# Editing a nanobody against Leishmania alpha-tubulin N-acetyltransferase

The target, alpha-tubulin N-acetyltransferase from Leishmania braziliensis: MRLSAQLTNTKLADEEVPELASVPDGVSRWTGADLDRLRSAARRGGVGAEQQDLEQKLCRTIDILGARSQKTQGINAVLTSVARLRESNTFRLYLLTQNHRGVGILKMGVKKLFVTHPVTCGLVEVDPLCVLDFYVDESCQRQGYGKQLYAHMLDAEHVSRPELLAIDRPSDKLLGFMKKHYGLTAYTPQVNKFVVFHGFFGHTTVSERGKLLRTTSPTGAAAAATGTKAKNEMPG

The starting nanobody: QLQLVESGGGLVQAGGSLRLSCTASGSVDIAGWFRQGPGKEREFVAYIKSDGGKPYYADSVKGRFTISRDNAKNTLYLQMNSLKSEDTAVYYCAAQQSDPDRRAVWGKGTRVTVSS

Here is the predicted structure of the unmutated complex.
């Protein structure tokens, strides 16, 4: 008897990731809009055999790696799929390919969250850029691919201070990765299961509306990720 | 799609009591109250976690307000005692939606007026 989406995605996780012949090895960045453009070009042009092949195999790659990530984490809901990537125009997927096959994913997006402030202890509303899913195929682990993927993301997102990202349900392995490569360890547990390192709150103030605001000029990426108008766009 | 609907606002004399309710259309991990007084910015009042953690209160309301929840009714309560004119505000229910969306959501608010 099938009882959950996890059982269905376990079968998908066992499928072989297709070859992406036209995607160079390394890290590429994909949005729902990018996938829509590939599909539309293939359909509208009538003969994009190469574009139709890429779109189909890329979507399959995303769904397989998302299912593998779900299986490895032992969770009941898939975090990464083509469908889920389309849920927000802030979502983007970094895909690592080796030998023209996807071997890792890193999903990023902006989420509005309530978090407990480590000093005031009250709730504050934040709109951080979040790590929403991070998976490297087990056969490829311990070869530096996780660091390659994450470092590429930081550069592409213009994030010079990794502590300014929130992390959705990080495993102990991911927390160890953050400690090893970025020295990040200190955080206050959040009931929403995001990890927000204490350095996230450095150089910030809490507005009278309870919105967390940056008061200094970081490199810009984290300020943009929390970028709300202080008076008119916050609740209240 | 989570919706939060507040009720129970009204006019009350200083020193009096009022109970606010907020009914959620779905599951939440954190629920709480904020308020916005006349000419002021919205401020935090209280929250309670779905996991049975201790409620937390802003200093301005400690000892006077009590937050609670009824999980069977999907309802959050704010019992407000010893009300002061400074408590006059629009009170907003706020919640962190549970899986899969896990995002912050606001109610439309209920007005409380404390007459002196």
């Amino acid at each position: 008897m099938r009882l959950s989406a996890q059982l269905t995605n376990t079968k998908l996780a066992d499928e072989e990731v297709p070859e992406l012949a036209s995607v160079p090895d390394g890290v590429s960045r994909w949005t729902g809009a990018d996938l829509d453009r590939l599909r539309s070009a293939a359909r509208r042009g009538g003969v994009g055999a190469e574009q139709q092949d890429l779109e189909q195999k890329l979507c399959r790659t995303i769904d397989i790696l998302g299912a593998r990530s779900q299986k490895t984490q032992g969770i009941n809901a898939v975090l990464t799929s083509v469908a889920r990537l389309r849920e927000s125009n802030t979502f983007r997927l970094y895909l690592l390919t080796q030998n023209h096959r996807g071997v890792g994913i890193l999903k990023m997006g902006v989420k509005k969250l309530f978090v407990t402030h480590p000093v005031t202890c009250g709730l504050v509303e934040v709109d951080p850029l979040c790590v929403l899913d991070f998976y490297v195929d087990e056969s490829c682990q311990r070869q530096g691919y996780g660091k390659q993927l994450y470092a590429h993301m930081l550069d592409a997102e213009h994030v010079s201070r990794p502590e300014l990202l929130a992390i959705d349900r990080p495993s102990d392995k991911l927390l160890g990765f953050m400690k090893k490569h970025y020295g990040l360890t200190a955080y206050t547990p959040q009931v929403n299961k995001f990890v927000v390192f204490h350095g996230f709150f450095g150089h910030t103030t809490v507005s009278e509306r309870g919105k967390l605001l940056r008061t200094t000029s970081p490199t810009g990426a984290a300020a943009a990720a929390t970028g709300t108008k202080a008076k008119n766009e916050m609740p209240g | 799609q989570l919706q939060l609907v507040e009720s129970g606002g009204g006019l009350v004399q200083a020193g009096g009591s009022l109970r606010l309710s907020c009914t959620a259309s779905g599951s939440v991990d954190i629920a709480g109250w904020f308020r916005q007084g006349p000419g002021k910015e919205r401020e935090f009042v209280a929250y309670i976690k779905s996991d049975g953690g201790k409620p937390y209160y802003a200093d301005s309301v400690k000892g006077r307000f009590t937050i609670s929840r009824d999980n069977a009714k999907n309802t959050l309560y704010l019992q407000m005692n010893s009300l002061k004119s400074e408590d006059t505000a629009v009170y907003y229910c706020a919640a962190q939606q549970s899986d899969p969306d896990r995002r912050a959501v606001w109610g439309k608010g209920t007005r409380v007026t404390v007459s002196s």

The site centred on target strands carrying Leu113, Phe114 and Leu123, flanked by loops bearing Lys111, Lys112, Arg169 and Val191 through Phe194. The binder met the strands with Phe34, Phe44, Tyr47 and Trp106, while its Asp99 and Arg102 reached the loops. Numbering is sequential along each chain, not an antibody scheme.

All structures and changes in binding were predicted by computer, and none was checked by experiment. Each candidate was made from the best design so far, called the template.

## Gln96 to Met and Asp99 to Gly

Binder Gln96 lay against target Leu113 and Asn192 and hydrogen-bonded to the Phe114 backbone, while binder Asp99 formed a salt bridge with target Arg169. Predicted binding was stronger after the edits, and this candidate became the template.

Met96 traded the hydrogen bond for packing against Phe114, and Gly99 only grazed Arg169. Binder Asp101 gained a salt bridge to target Lys111. Nonpolar packing or a freer loop may have contributed, but neither edit was isolated.

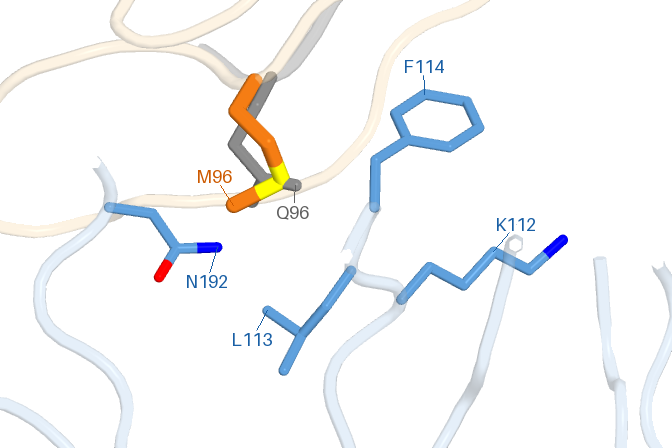
Gln96 to Met, with the old side chain gray, the new one orange, and target Lys112, Leu113, Phe114 and Asn192 blue. Throughout, dashed lines are the polar contacts of just the one model drawn; the text follows the consensus of the predictions, so the two can differ.

## Met96 to Glu, Ser98 to Arg and Ala104 to Gly

Binder Met96 touched target Leu113, Phe114 and Asn192, and Ser98 had no consistent partner. Binder Ala104 rested on target residues 112 to 114, with a backbone hydrogen bond to Lys112. Predicted binding hardly changed, so the template stayed.

Glu96 added hydrogen bonds to Asn192 and the Phe114 backbone, Arg98 remained unengaged, and Gly104 kept only the backbone bond. Gains and losses may have cancelled.

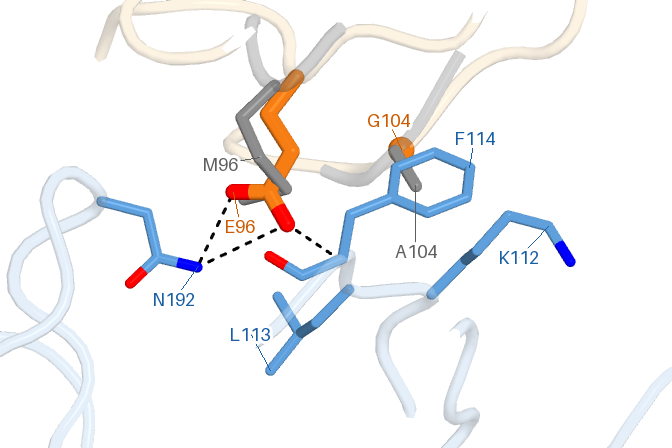
Met96 to Glu and Ala104 to Gly, beside target Lys112, Leu113, Phe114 and Asn192.

## Lys49 to Tyr and Pro100 to Gly

Binder Lys49 and Pro100 met target Val191 and Ala77, respectively. This candidate was expected to be a far weaker binder and was dropped. It could not be placed reliably on the target, so contacts offered no explanation.

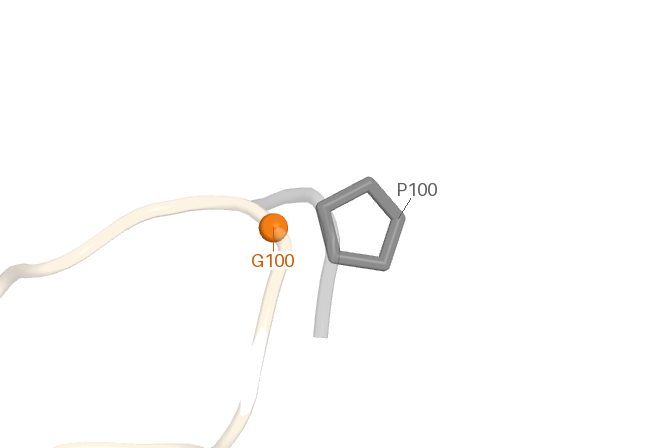
Pro100 to Gly, with the old binder overlaid on the new pose and no target residue near enough to draw.

## Ile30 to Val, Met96 to Asn and Gly99 to Asp

In the template, Ile30 touched target Leu123, Met96 sat against target Phe114 and its neighbours, and Gly99 skimmed target Arg169. The edits were expected to make little difference and were not kept.

Asn96 restored the hydrogen bond to Phe114 and Asp99 the salt bridge, while Val30 made only glancing contact. Methionine and glycine were apparently not the only workable pair here.

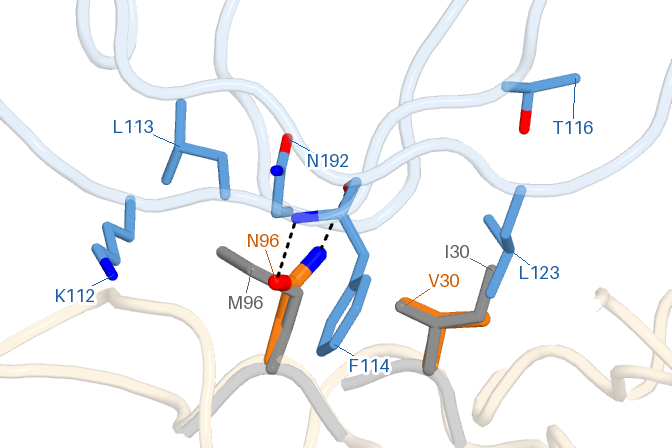
Met96 to Asn and Ile30 to Val, near target Phe114, Leu123 and Asn192.

## Asp29 to Tyr and Lys49 to Met

Binder Asp29 and Lys49 both touched target Val191, and Asp29 also reached target Asn192. Predicted binding was far weaker, and the template stood.

Both new side chains kept those partners. Some packing disappeared elsewhere, including binder Tyr47 against target Gly122, but the contacts did not clearly explain so large a loss.

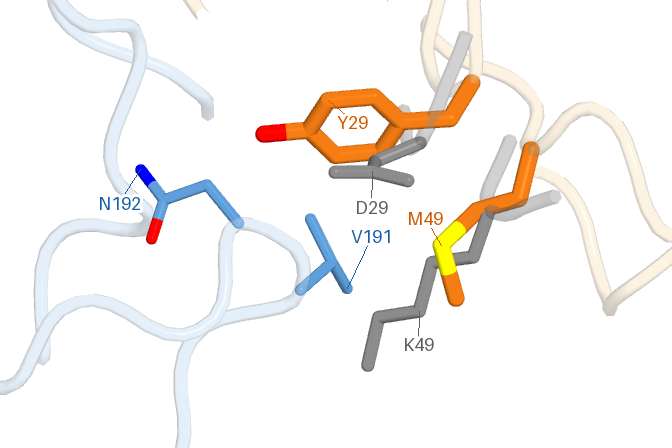
Asp29 to Tyr and Lys49 to Met, beside target Val191 and Asn192.

## Asp29 to His, Tyr47 to Leu and Ala104 to Met

Binder Asp29 bordered target Val191 and Asn192, Tyr47 covered target Thr116, Gly122 and Leu123, and Ala104 lay along target residues 112 to 114. Together the edits were expected to hurt greatly and were discarded.

No dependable pose emerged. Methionine might have crowded the backbone pairing at position 104, although either other edit could have been responsible.

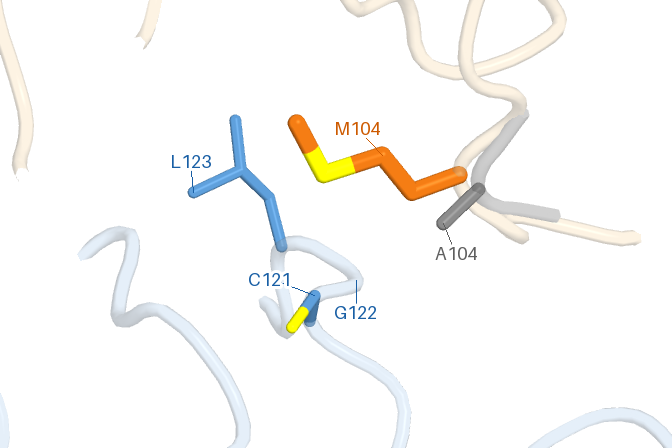
Ala104 to Met near target Cys121, Gly122 and Leu123, with the old binder overlaid on the new pose.

## Gly99 to Tyr

Binder Gly99 scarcely reached target Arg169. With tyrosine, predicted binding was about the same, and the template was retained.

The ring packed against target Ile75 and Arg169, but binder Asp101 lost its salt bridge to target Lys111, possibly offsetting the added contact.

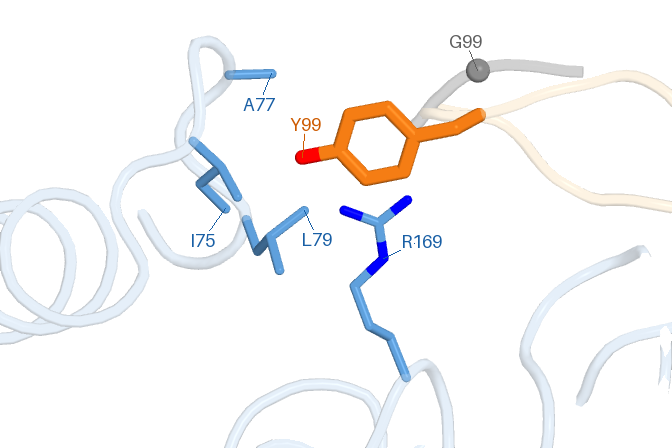
Gly99 to Tyr, among target Ile75, Ala77, Leu79 and Arg169.

## Lys49 to Val, Tyr56 to Trp and Ala104 to Gln

Binder Lys49 touched target Val191, and Ala104 paired with target Lys112. Binder Tyr56 lay on target Cys121 and Gly122, hydrogen-bonding to the Thr120 backbone. A much weaker binder was expected, so nothing was carried forward.

The pose was uncertain. Added bulk at position 56 or 104 was a plausible cause, but could not be separated from the edit at 49.

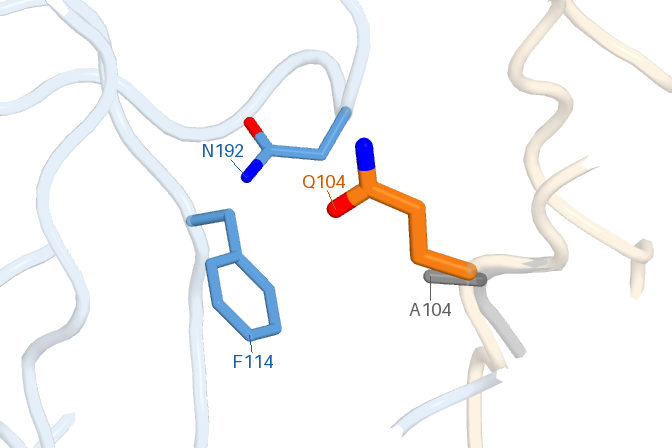
Ala104 to Gln near target Phe114 and Asn192, with the old binder overlaid on the new pose.

## Ala94 to Trp and Gly99 to Trp

Binder Ala94 sat against target Phe114, while Gly99 brushed target Arg169. Predicted binding was far weaker, and the candidate was set aside.

It had no trustworthy pose. Since alanine's methyl group already reached Phe114, position 94 probably lacked room for tryptophan.

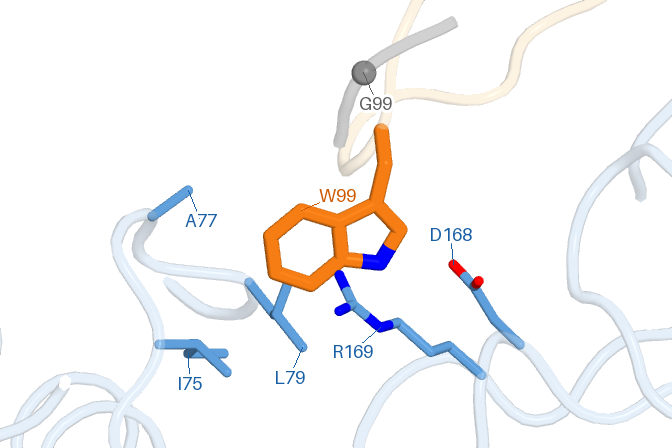
Gly99 to Trp, with target Ile75, Ala77, Leu79, Asp168 and Arg169.

## Tyr47 to Thr, Tyr56 to Ile and Arg103 to Gln

The two binder tyrosines covered target Thr116 and residues 120 to 123, whereas Arg103 just grazed target Lys112. These edits were expected to hurt slightly and were not adopted.

The binder shifted, with Thr47 retaining only Leu123 and Ile56 only Cys121. Gln103 stayed marginal. Losing aromatic coverage and the hydrogen bond to Thr120 may explain the decline.

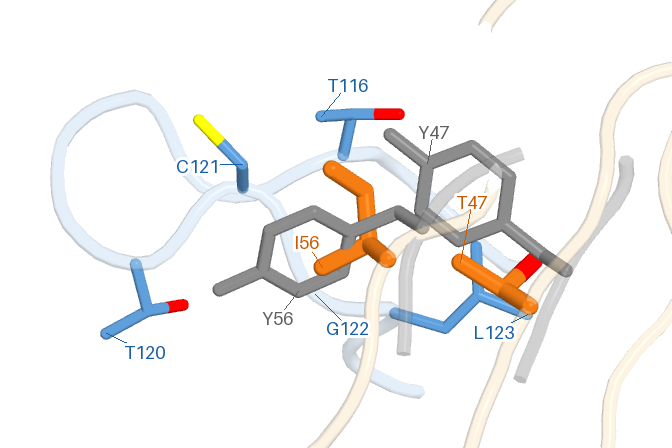
Tyr47 to Thr and Tyr56 to Ile, facing target Thr116 and Thr120 through Leu123.

## Arg102 to Gln

Binder Arg102 formed a salt bridge with target Asp168 and hydrogen bonds with target Lys111 and Asn192, but sat near the target's positive Arg169. Predicted binding held roughly level, leaving the template in place.

Gln102 kept both hydrogen bonds and touched target Phe194. Relief of repulsion may have balanced the lost salt bridge.

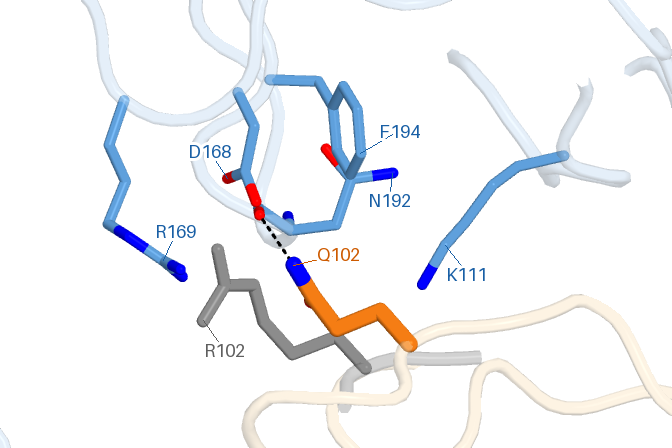
Arg102 to Gln, among target Lys111, Asp168, Arg169, Asn192 and Phe194.

## Ala94 to Trp and Met96 to Ala

Both binder residues touched target Phe114, and Met96 also met target Leu113 and Asn192. The candidate was expected to bind much more weakly and was dropped.

Its placement was unresolved. If Trp94 was too bulky, shrinking nearby residue 96 did not compensate.

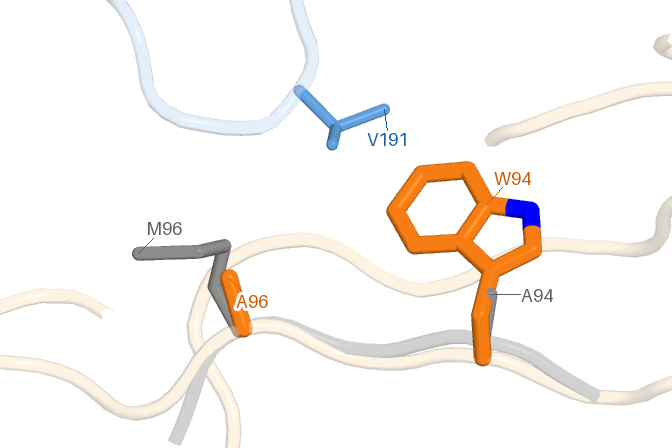
Met96 to Ala and Ala94 to Trp near target Val191, with the old binder overlaid on the new pose.

## Ile30 to Leu and Ala94 to Trp

Binder Ile30 and Ala94 contacted target Leu123 and Phe114, respectively. Predicted binding was far weaker, and the template was unchanged.

Again no reliable pose was found. Trp94 had now fared poorly with three different companion edits, making it the likely cause, though it was never tried alone.

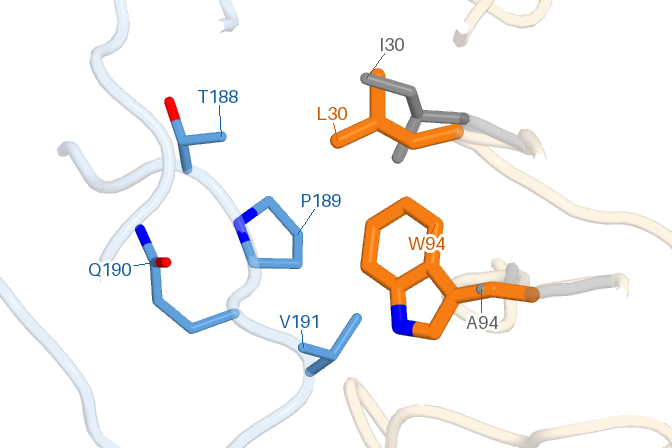
Ala94 to Trp and Ile30 to Leu near target Thr188 through Val191, with the old binder overlaid on the new pose.

## Ala104 to Gly

Binder Ala104 packed against target Lys112, Leu113 and Phe114 and shared a backbone hydrogen bond with Lys112. Removing its methyl group was expected to help, and this candidate became the template.

Gly104 kept the hydrogen bond, the pose shifted, and binder Trp106 gained contact with Lys112. Glycine probably let the chains settle together more comfortably. Its earlier companions, Glu96 and Arg98, may have masked that benefit.

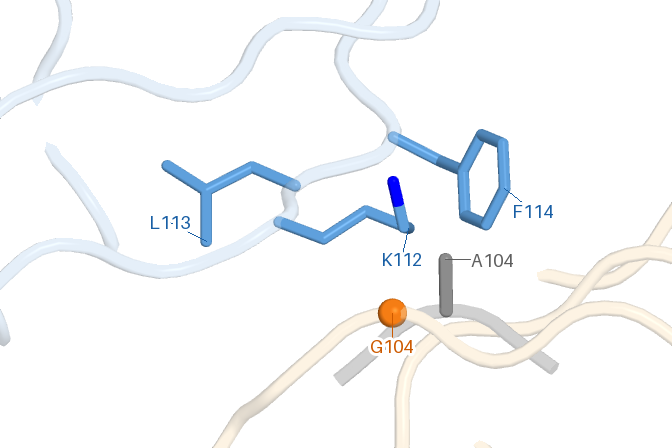
Ala104 to Gly, alongside target Lys112, Leu113 and Phe114.

## Tyr56 to His and Pro100 to Tyr

Binder Tyr56 engaged target residues 120 to 122, and Pro100 touched target Ala77. No appreciable change in binding was predicted, and neither edit was kept.

His56 held only Cys121, whereas Tyr100 spread over target Ile75, Ala77 and Leu79 and hydrogen-bonded to Asn76 and Arg169. A gain at one edge may have offset a loss at the other.

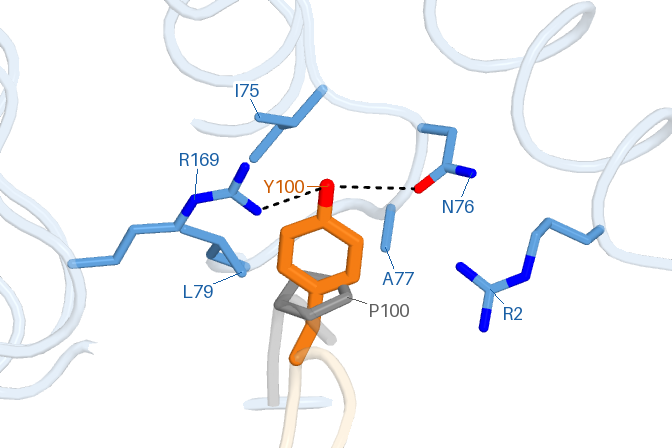
Pro100 to Tyr, among target Ile75, Asn76, Ala77, Leu79 and Arg169.

## Lys49 to Val, Pro55 to Thr and Arg103 to Tyr

Binder Lys49 touched target Val191, Pro55 had no regular partner, and Arg103 sat near the like charge of target Lys111. Predicted binding was slightly stronger, and all three edits entered the template.

Val49 still met Val191, Thr55 remained unengaged, and Tyr103 brushed target Lys111 and Lys112. Reduced repulsion or a nonpolar match for Val191 could have contributed. Val49 alone therefore seemed unlikely to explain the earlier loss alongside Trp56 and Gln104.

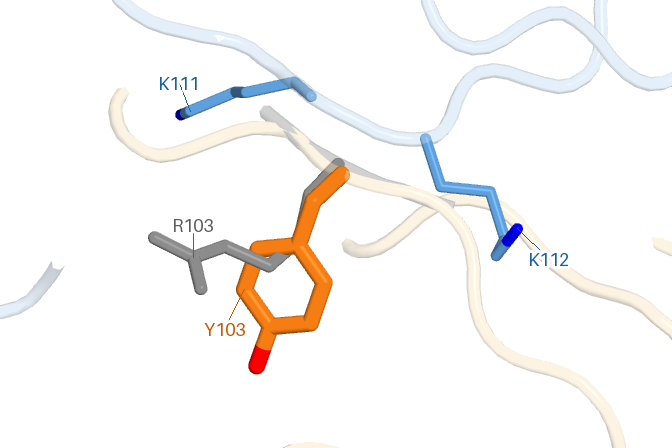
Arg103 to Tyr, beside target Lys111 and Lys112.

## Pro100 to Phe and Arg102 to His

Binder Pro100 now touched target Ile75, and its backbone hydrogen-bonded to target Arg169. Binder Arg102 engaged target Lys111, Asp168 and residues 192 to 194. The pair of edits was expected to hurt severely and was discarded.

Without a credible pose, the cause remained unclear, especially as both positions had tolerated other replacements.

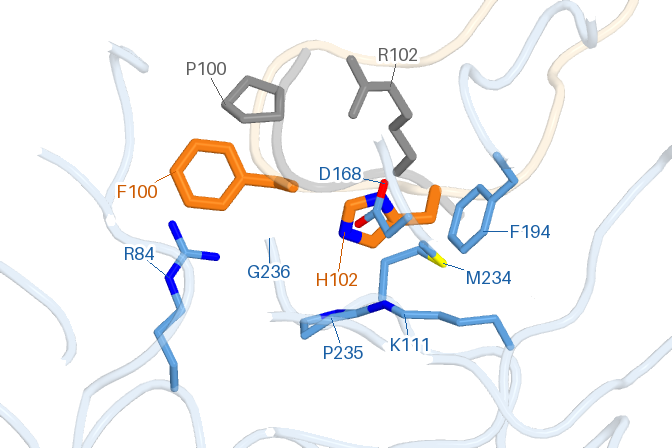
Arg102 to His and Pro100 to Phe, with target Arg84, Lys111, Asp168 and Phe194.

## Arg102 to Phe

Binder Arg102 bridged to target Asp168, close to Arg169, and lay along target residues 192 to 194. This candidate was expected to bind about as well as the template, which was retained.

Phe102 kept the backbone hydrogen bond to target Lys111 and packed against Arg169, Asn192 and Phe194. Packing and reduced repulsion apparently made up for the lost polar contacts.

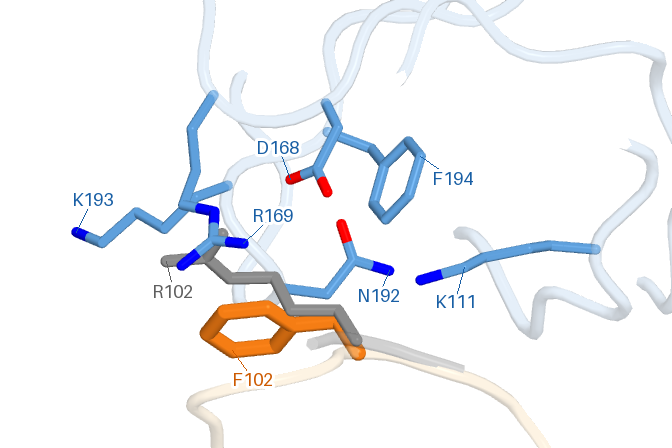
Arg102 to Phe, among target Lys111, Asp168, Arg169 and Asn192 through Phe194.

## The resulting design

The best design carried Lys49 to Val, Pro55 to Thr, Gln96 to Met, Asp99 to Gly, Arg103 to Tyr and Ala104 to Gly. Its interface was modelled confidently, and its predicted binding was far stronger than the starting nanobody's.

Its sequence: QLQLVESGGGLVQAGGSLRLSCTASGSVDIAGWFRQGPGKEREFVAYIVSDGGKTYYADSVKGRFTISRDNAKNTLYLQMNSLKSEDTAVYYCAAMQSGPDRYGVWGKGTRVTVSS

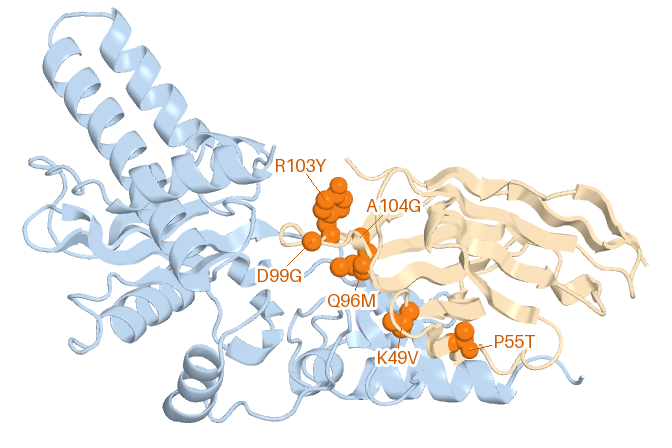
The final complex, with the target pale blue, the binder pale orange and side chains that differ from the start as orange spheres.

## What this target wants from a binder

The predictions favored a nonpolar face over target Phe114 and Leu123, built from binder Phe34, Phe44, Tyr47, Ala94, Met96 and Trp106, although Phe34, Phe44 and Trp106 were never varied. Binder Tyr56 added a hydrogen bond at the rim, and Val49 met target Val191. Position 96 also tolerated hydrogen-bonding side chains in combination with other edits.

Beside the target's positive loops, the favored design used backbone hydrogen bonds from binder positions 100, 102 and 104, an acidic Asp101 paired with target Arg84 and Lys111, and an uncharged residue at 103. Glycine at 104 was the only edit predicted to help in isolation. Position 102 accepted Arg, Gln or Phe, and position 99 accepted Gly, Asp or Tyr.

The predictions argued against tryptophan at binder position 94 and, less certainly, against long side chains at 104, rings at 29, or replacing both Tyr47 and Tyr56 with smaller residues. Each of these cautions rested on combined edits.